Nanobody substitutions at the surface of a dCTP deaminase

The binder covers a patch of strands and loops on deoxycytidine triphosphate deaminase from Burkholderiales. The patch mixes exposed backbone with nonpolar, polar and charged side chains. Nothing here comes from a binding experiment: all structures and outcomes are predicted.

Target: MILTGCEIEAMRQAGHIVIEPYDARYIEPNSYGFHLGEKLLRLDGDVVDPTISTPTTEIAIPEIGYVLQPGAFYLGHTVERIGGVRVSAELFANHSTAAMGMWVQTSAPLGHVGAVINWTLEICTTQAIRVYPRMRIGKICFWQNFGHIDTYAGRYSGSQSVVASKAFLDPS

Starting nanobody: QVQLVESGGALVQPGGSLRLSCAASGFTVRIFDMRWYRQAPGKEREWVAGMNAVIGSTSYEDSVKGRFTISRDDARNTVYLQMNSLKPEDTAVYYCNVWLRGEYWGQGTQVTVSS

Folding the sequences together gives this model.
């Protein structure tokens, strides 16, 4: 079940959700509004090959802003360290960034959100868009898991709680 | 194909140190958030340490804070967990983890802390 903004705040006060820094002004009915950090990585090169290091350019976002270019792929980070015990999380671009043609997402799992870290943001755009350090860029939703969560035995891989038989992946 | 292989688990005495390694293939550790989890027998898997890809900031579960250090070697595409001042309560299978449109786990490495 999705946590309401009130429940996010209550669970944060109880120490079950960490949002740091936190400001109650960014609580929304079903989410928390998070902010873009001060750094970006731009992925470089004509071909991204998963077998070798991807070249990157580090960018410090100046106070006057940095213009994201269409066709480029950027990694950003949240200002906030975010995590929670026994909850899953998912983040989205907020309305204004999406309306400008900016996609903001994470590869964050819906499963084990116990990690309390700054989240890496995947950012691309359809047009040239200026971003600023610490701008409000998206929203994070928290989901309380329902049902039994199977524990991994280490023989499986893939998405949360869904595993393939090791017999398929281990042809002896 | 995404693969994570943990190593370095051993039997050590209380107060000892270990360094775990997580060799990654099929993706570049530099650009994804990397994490360590552990699971003691009969218990749920719990988060231990994490590292943000972009800024390299690290965070730790309270019981290991100050004793454990997550790091990465981008040239070797490998993530480490340095574990110092080990306690019997640290006995578990340790897993590295990455978020790549889903969760990927290694097979784990056993750490046993006992006399």
């Amino acid at each position: 079940m999705i946590l309401t903004g009130c429940e996010i705040e209550a669970m944060r006060q109880a120490g079950h959700i960490v949002i740091e820094p936190y400001d109650a002004r960014y609580i929304e009915p079903n989410s928390y509004g998070f902010h873009l950090g001060e750094k970006l990585l731009r992925l470089d090169g004509d071909v991204v090959d998963p077998t070798i290091s991807t070249p990157t350019t580090e960018i410090a976002i100046p106070e006057i802003g940095y213009v994201l270019q269409p066709g480029a792929f950027y990694l950003g980070h949240t200002v906030e360290r975010i995590g929670g015990v026994r909850v899953s999380a998912e983040l989205f671009a907020n309305h204004s960034t999406a309306a400008m043609g900016m996609w903001v997402q994470t590869s964050a799992p819906l499963g084990h959100v116990g990690a309390v870290i700054n989240w890496t943001l995947e950012i691309c755009t359809t047009q040239a868009i200026r971003v600023y350090p610490r701008m409000r860029i998206g929203k994070i939703c928290f989901w309380q898991n329902f049902g039994h969560i199977d524990t991994y035995a280490g023989r499986y891989s893939g998405s949360q709680s869904v595993v393939a038989s090791k017999a398929f992946l281990d042809p002896s | 194909q995404v693969q994570l292989v943990e190593s370095g688990g051993a039997l050590v005495q209380p107060g000892g140190s270990l360094r775990l390694s997580c060799a990654a293939s099929g993706f570049t550790v530099r650009i994804f958030d990397m994490r360590w989890y552990r699971q003691a027998p009969g218990k749920e898997r719990e988060w231990v340490a994490g590292m943000n890809a972009v800024i390299g900031s690290t965070s730790y579960e309270d019981s290991v804070k100050g004793r454990f250090t997550i790091s990465r070697d981008d040239a070797r595409n490998t993530v480490y967990l340095q574990m110092n001042s080990l306690k019997p309560e640290d006995t578990a299978v340790y897993y590295c983890n990455v978020w790549l449109r889903g969760e990927y786990w290694g097979q784990g490495t056993q750490v046993t802390v006992s006399s």

Numbering runs sequentially along each chain, without an antibody scheme. At the start, the binder's CDR1 lies near target I52, L41 and L75, its CDR2 spans K39, H77 and V116 to T120, and its CDR3 reaches P109 and E122. Each round changes the parent sequence, meaning the best design so far. All substitutions are in the binder.

Q: G102 in CDR3 has no lasting target contact. True or false: with G102Q, the nanobody is predicted to bind less well than the parent sequence.

A: False; predicted binding improves, and G102Q is kept. The glutamine rests against target S161, and binder R101 gains contact with P109. A side chain here may help settle the loop.

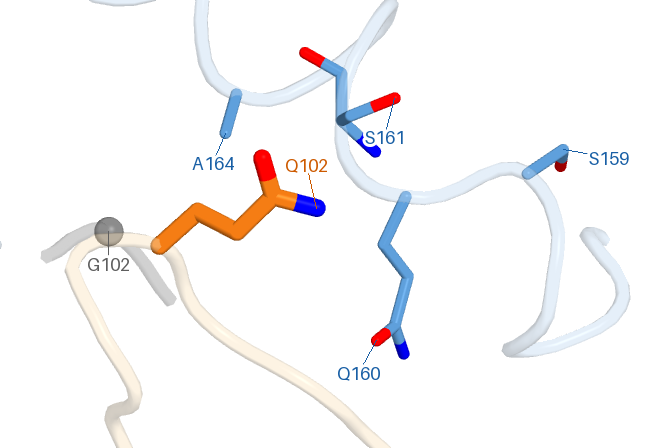
G102Q near target Q160 and S161, with the old side chain gray, the new one orange and target residues blue. Each close-up shows one of several predicted models, with close polar atoms joined by dashes; the description keeps to bonds found in a majority of the models.

Q: S59 in CDR2 hydrogen-bonds to target R81 and the V116 backbone. Does S59N make the modelled binder stickier?

A: No, less sticky in the model. Asparagine still bonds to R81 and touches V116, but the backbone bond disappears, along with contacts from binder R35, W99 and R101. Those losses together may explain the setback.

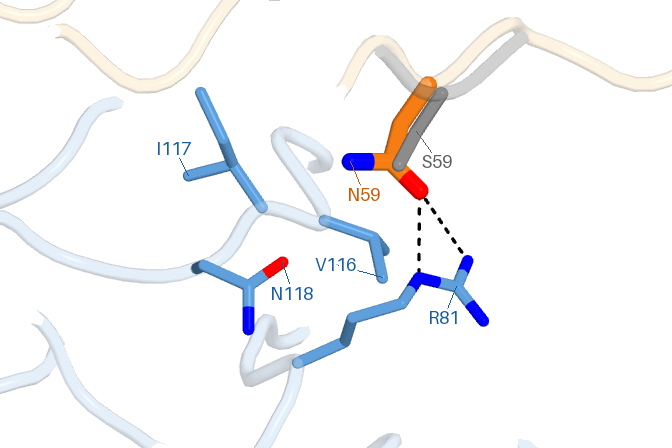
S59N with target R81 and V116.

Q: R30 in CDR1 lies against target L41 and forms a salt bridge with E58. Would R30S help or hurt the predicted interaction?

A: It is predicted to hurt. Serine holds no contact, and the pose moves. It is probably too short to replace arginine's reach.

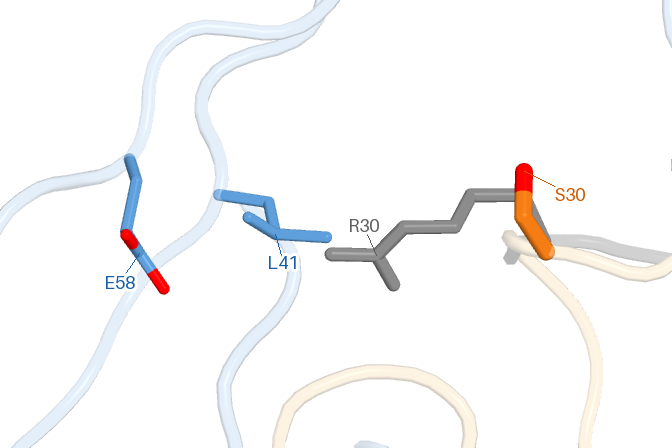
R30S with target L41 and E58.

Q: G26 in CDR1 grazes target P50, while I55 in CDR2 leans on K39 and H77. Does G26E/I55T weaken or strengthen predicted binding?

A: It weakens predicted binding greatly, leaving no reliable pose. Losing either glycine's flexibility or isoleucine's nonpolar bulk could be responsible.

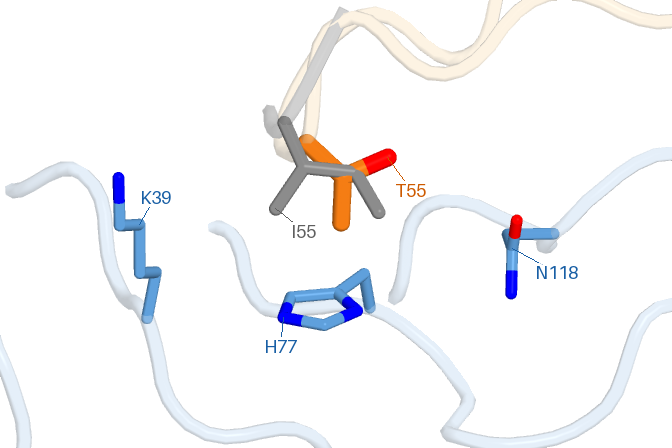
I55T overlaid on the parent pose, with target K39, H77 and N118.

Q: In CDR1, T28 touches target S53 and I31 touches L75. True or false: T28E/I31L lowers predicted affinity.

A: False; predicted affinity rises, and both substitutions carry forward. E28 hydrogen-bonds to S53 and T54, including the T54 backbone, while L31 keeps the L75 contact. Binder R30 gives up L41 and E58 for the T54 backbone. Glutamate's reach into this polar loop is a plausible benefit, though neither substitution is tested alone.

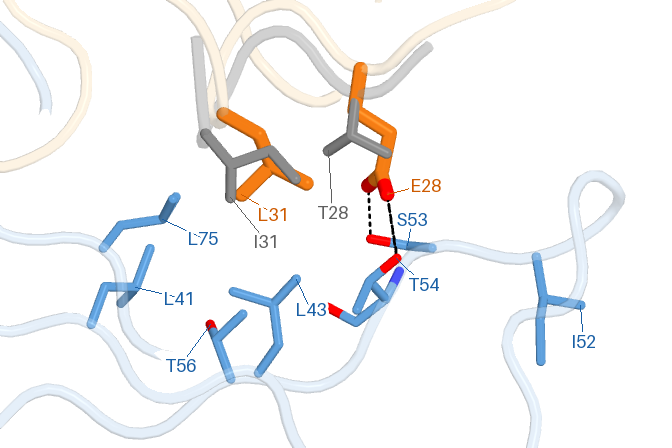
T28E/I31L with target S53, T54 and L75.

Q: V54 in CDR2 nestles against target K39, L75, G76 and H77, and L100 in CDR3 brushes S107. Is V54I/L100Y expected to make the binder stickier?

A: No, the prediction is less sticky. I54 adds contacts with L41 and T120 and a backbone bond to K39, while Y100 holds none. Binder Y37, A53 and W99 lose hydrogen bonds, so extra bulk at either site may disturb the wider fit.

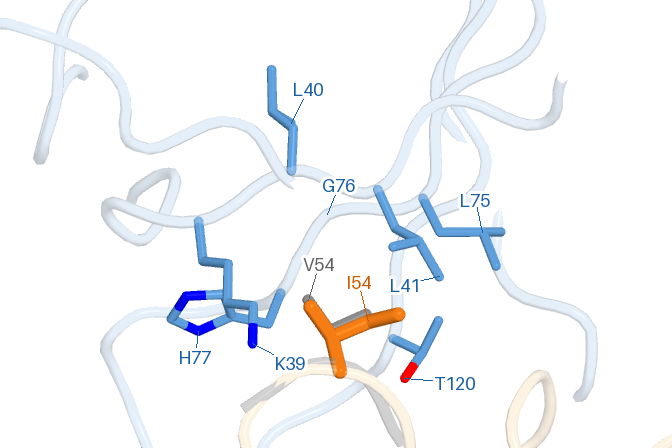
V54I with target K39, L41, L75, H77 and T120.

Q: N52 in CDR2 sits against target N118 and hydrogen-bonds to its backbone and to T120. Would N52T help or hurt in the model?

A: It hurts the modelled interaction badly, and no dependable pose emerges. Short, branched threonine probably cannot span both partners.

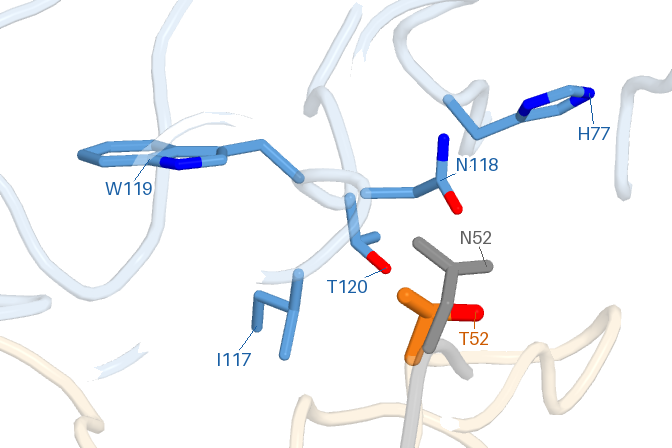
N52T overlaid on the parent pose, with target N118 and T120.

Q: Y104 in CDR3 only skims target G158. Does Y104H weaken or strengthen computed binding?

A: Neither; computed binding is about steady, and the parent sequence stays. Histidine makes no lasting contact, and the binder's contacts around S107 reshuffle. This position seems peripheral.

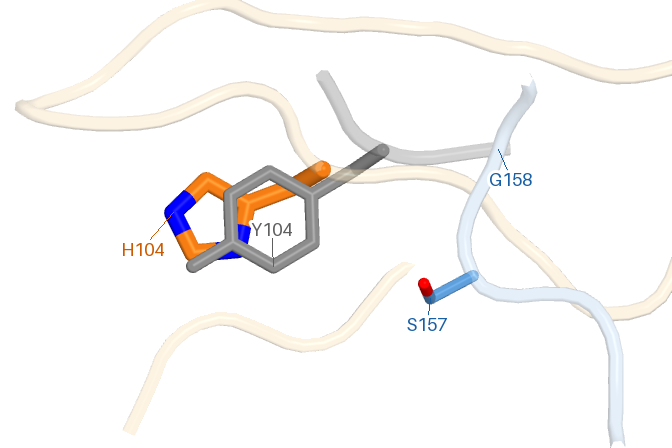
Y104H with target S157 and G158.

Q: F32 in CDR1 rests on target S107, which L100 grazes. S59 bonds to R81 and the V116 backbone and touches I117. True or false: F32K/S59N/L100V is predicted to bind less well than the parent sequence.

A: False; it is predicted to bind better and becomes the parent sequence. The pose shifts, K32 forms a salt bridge with target E122, N59 retains only the V116 backbone bond, and V100 has no steady partner. The charge pair is an attractive explanation, but it is not isolated. S59N alone was unfavorable earlier, so it may be a passenger or depend on context.

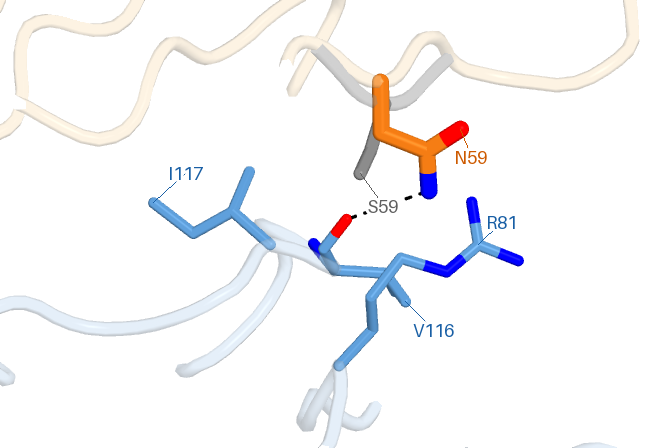
S59N with target R81, V116 and I117.

Q: R30 now hydrogen-bonds to target T56 and the T54 backbone, N59 bonds to the V116 backbone, and Q102 skims S159, Q160 and V163. Does R30K/N59S/Q102G make the modelled binder stickier?

A: No, about equally sticky in the model, so none is kept. K30 bonds to S53 and the T54 backbone, S59 keeps the V116 bond and touches I117, and G102 contacts nothing. Lysine seems a workable stand-in for arginine, although gains and losses could be cancelling.

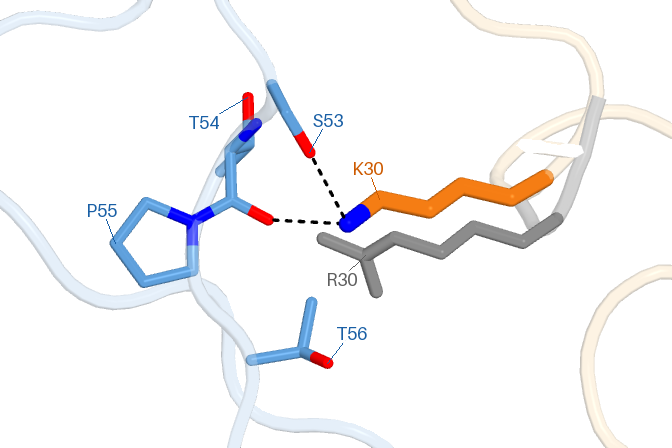
R30K with target S53, T54 and T56.

Q: V54 still sits against target K39, L75, G76 and H77. Would V54Y help or hurt the predicted interaction?

A: The prediction is that it hurts severely, with no convincing placement of the binder. An aromatic ring is probably too large for the space that valine fills.

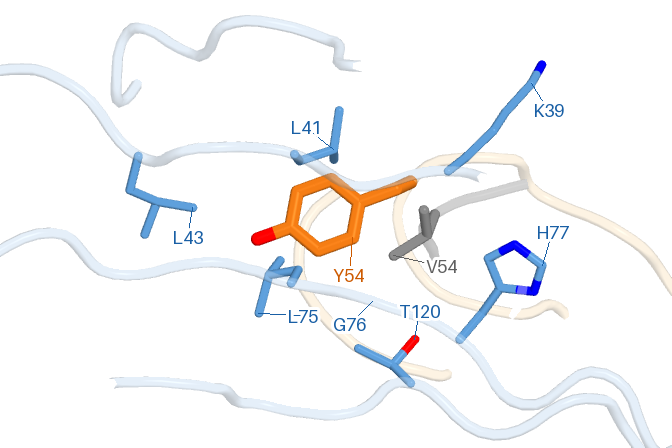
V54Y overlaid on the parent pose, with target K39, L75, G76 and H77.

Q: N52 still links the target's N118 backbone and T120. Does N52D weaken or strengthen predicted binding?

A: Predicted binding weakens sharply. The pose moves, and aspartate touches N118 but makes neither hydrogen bond. It matches asparagine in size but lacks the amide NH2, suggesting that the site needs a donor in the right place.

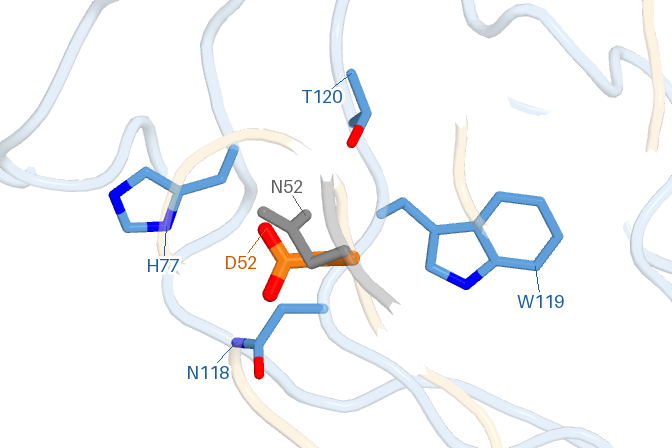
N52D with target N118 and T120.

Q: E28 bonds to target S53 and T54, K32 pairs with E122, and E103 in CDR3 has no regular partner. True or false: E28I/K32Y/E103D lowers predicted affinity.

A: True, predicted affinity falls a long way, and the pose becomes uncertain. Isoleucine cannot make glutamate's side-chain hydrogen bonds, and tyrosine cannot form a salt bridge. Either loss could matter, but the three substitutions are not separated here.

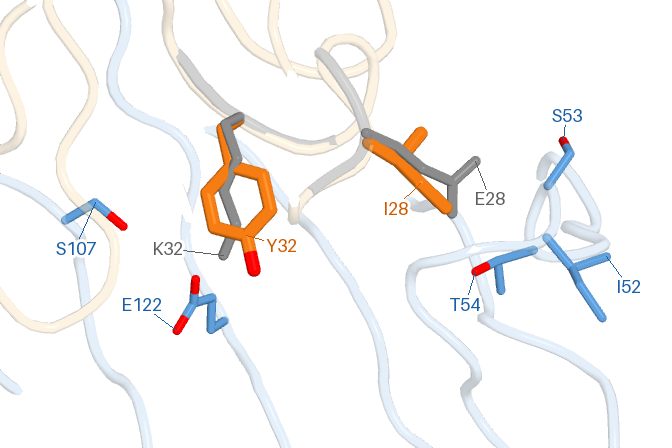
E28I/K32Y overlaid on the parent pose, with target S53, T54 and E122.

Q: E103 holds no target contact, and Y104 brushes G158 and S159. Is E103D/Y104E expected to make the binder stickier?

A: No, about equally sticky by prediction, and the parent sequence is retained. The pose shifts and D103 meets target P109 and H112, while E104 has no stable contact. This end of CDR3 appears tolerant.

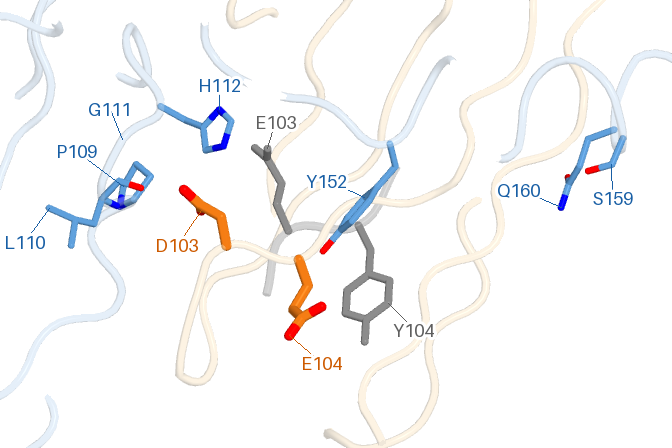
E103D/Y104E with target P109, H112 and S159.

Q: G26 grazes target P50, L31 lies against L75, and G50 in CDR2 just reaches I117. Would G26S/L31S/G50E help or hurt in the model?

A: It greatly hurts the modelled interaction, and no trustworthy pose is found. Serine at 31 removes nonpolar bulk, and glutamate at 50 may crowd the interface, but the blame cannot be assigned.

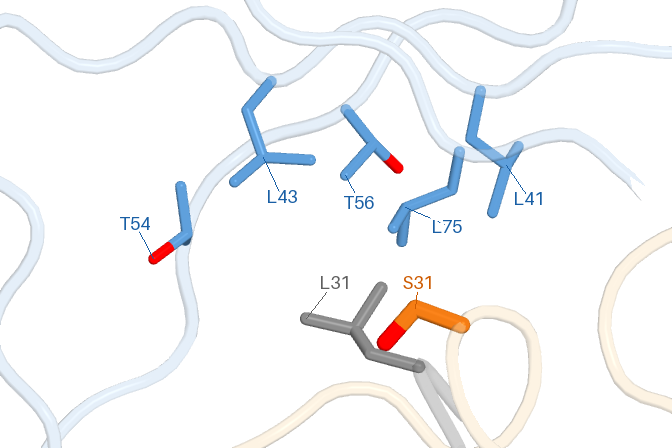
L31S with target L41, L43 and L75.

Q: N52 retains its bonds to target T120 and the N118 backbone. Does N52Q weaken or strengthen computed binding?

A: It weakens computed binding markedly, with no credible pose. Glutamine keeps the amide but adds a carbon. Taken with threonine and aspartate, this suggests that the site requires both asparagine's chemistry and its length.

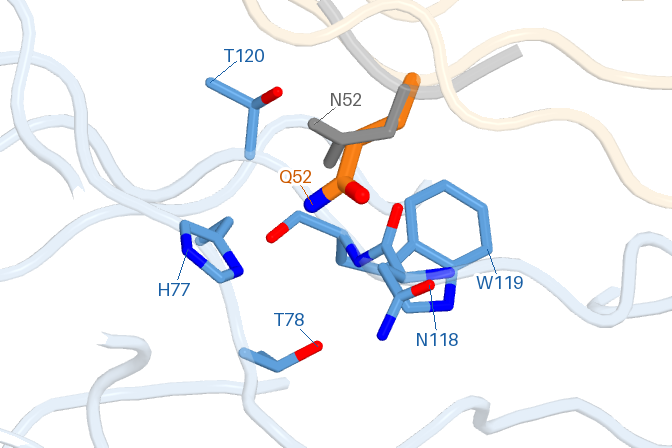
N52Q overlaid on the parent pose, with target N118 and T120.

Q: E28 bonds to target S53 and T54, while Y104 skims G158 and S159. True or false: E28G/Y104W is predicted to bind less well than the parent sequence.

A: True, far less well by prediction, and the binder cannot be placed reliably. Position 104 tolerated other residues, which points toward the loss of E28, although tryptophan's bulk could also interfere.

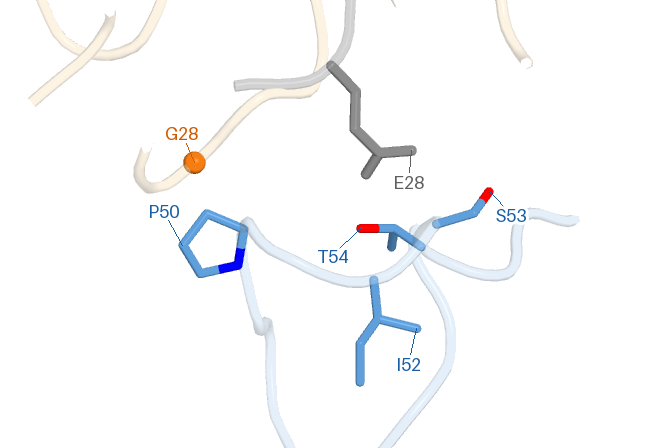
E28G overlaid on the parent pose, with target I52, S53 and T54.

The best design overall carries T28E/I31L/F32K/S59N/L100V/G102Q. It is predicted to bind far better than the starting nanobody, with a confidently modelled interface.

Final nanobody: QVQLVESGGALVQPGGSLRLSCAASGFEVRLKDMRWYRQAPGKEREWVAGMNAVIGSTNYEDSVKGRFTISRDDARNTVYLQMNSLKPEDTAVYYCNVWVRQEYWGQGTQVTVSS

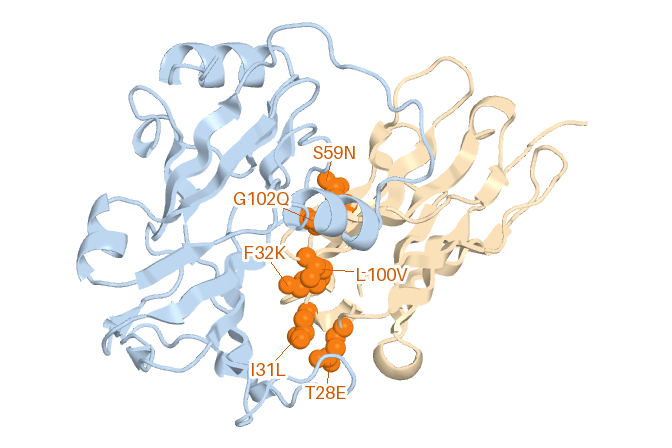
The final complex, with the target pale blue, the binder pale orange and side chains that differ from the start as orange spheres.

The predictions favor a close fit in CDR2. Binder position 52 needs asparagine to link the target's N118 backbone and T120, and position 54 suits a compact valine against K39, L75, G76 and H77. Binder D33, W47, I55 and S57 surround this core, though none is varied alone. Serine or asparagine at 59 can bond to the V116 backbone.

In CDR1, the favored design offers glutamate at 28 and a long basic residue at 30 to the target's S53 to T56 stretch, a nonpolar residue at 31 to L75, and lysine at 32 to E122. Much of that evidence comes from combined substitutions. In CDR3, W99 covers target S107 and P109, glutamine at 102 helps in the starting context, and positions 103 and 104 seem fairly permissive.

The predictions argue against replacing binder N52, placing a large ring at 54 or shortening 30 to serine. More tentatively, they disfavor losing E28, K32 or the nonpolar bulk at 31 and 55, and replacing the glycines at 26 and 50.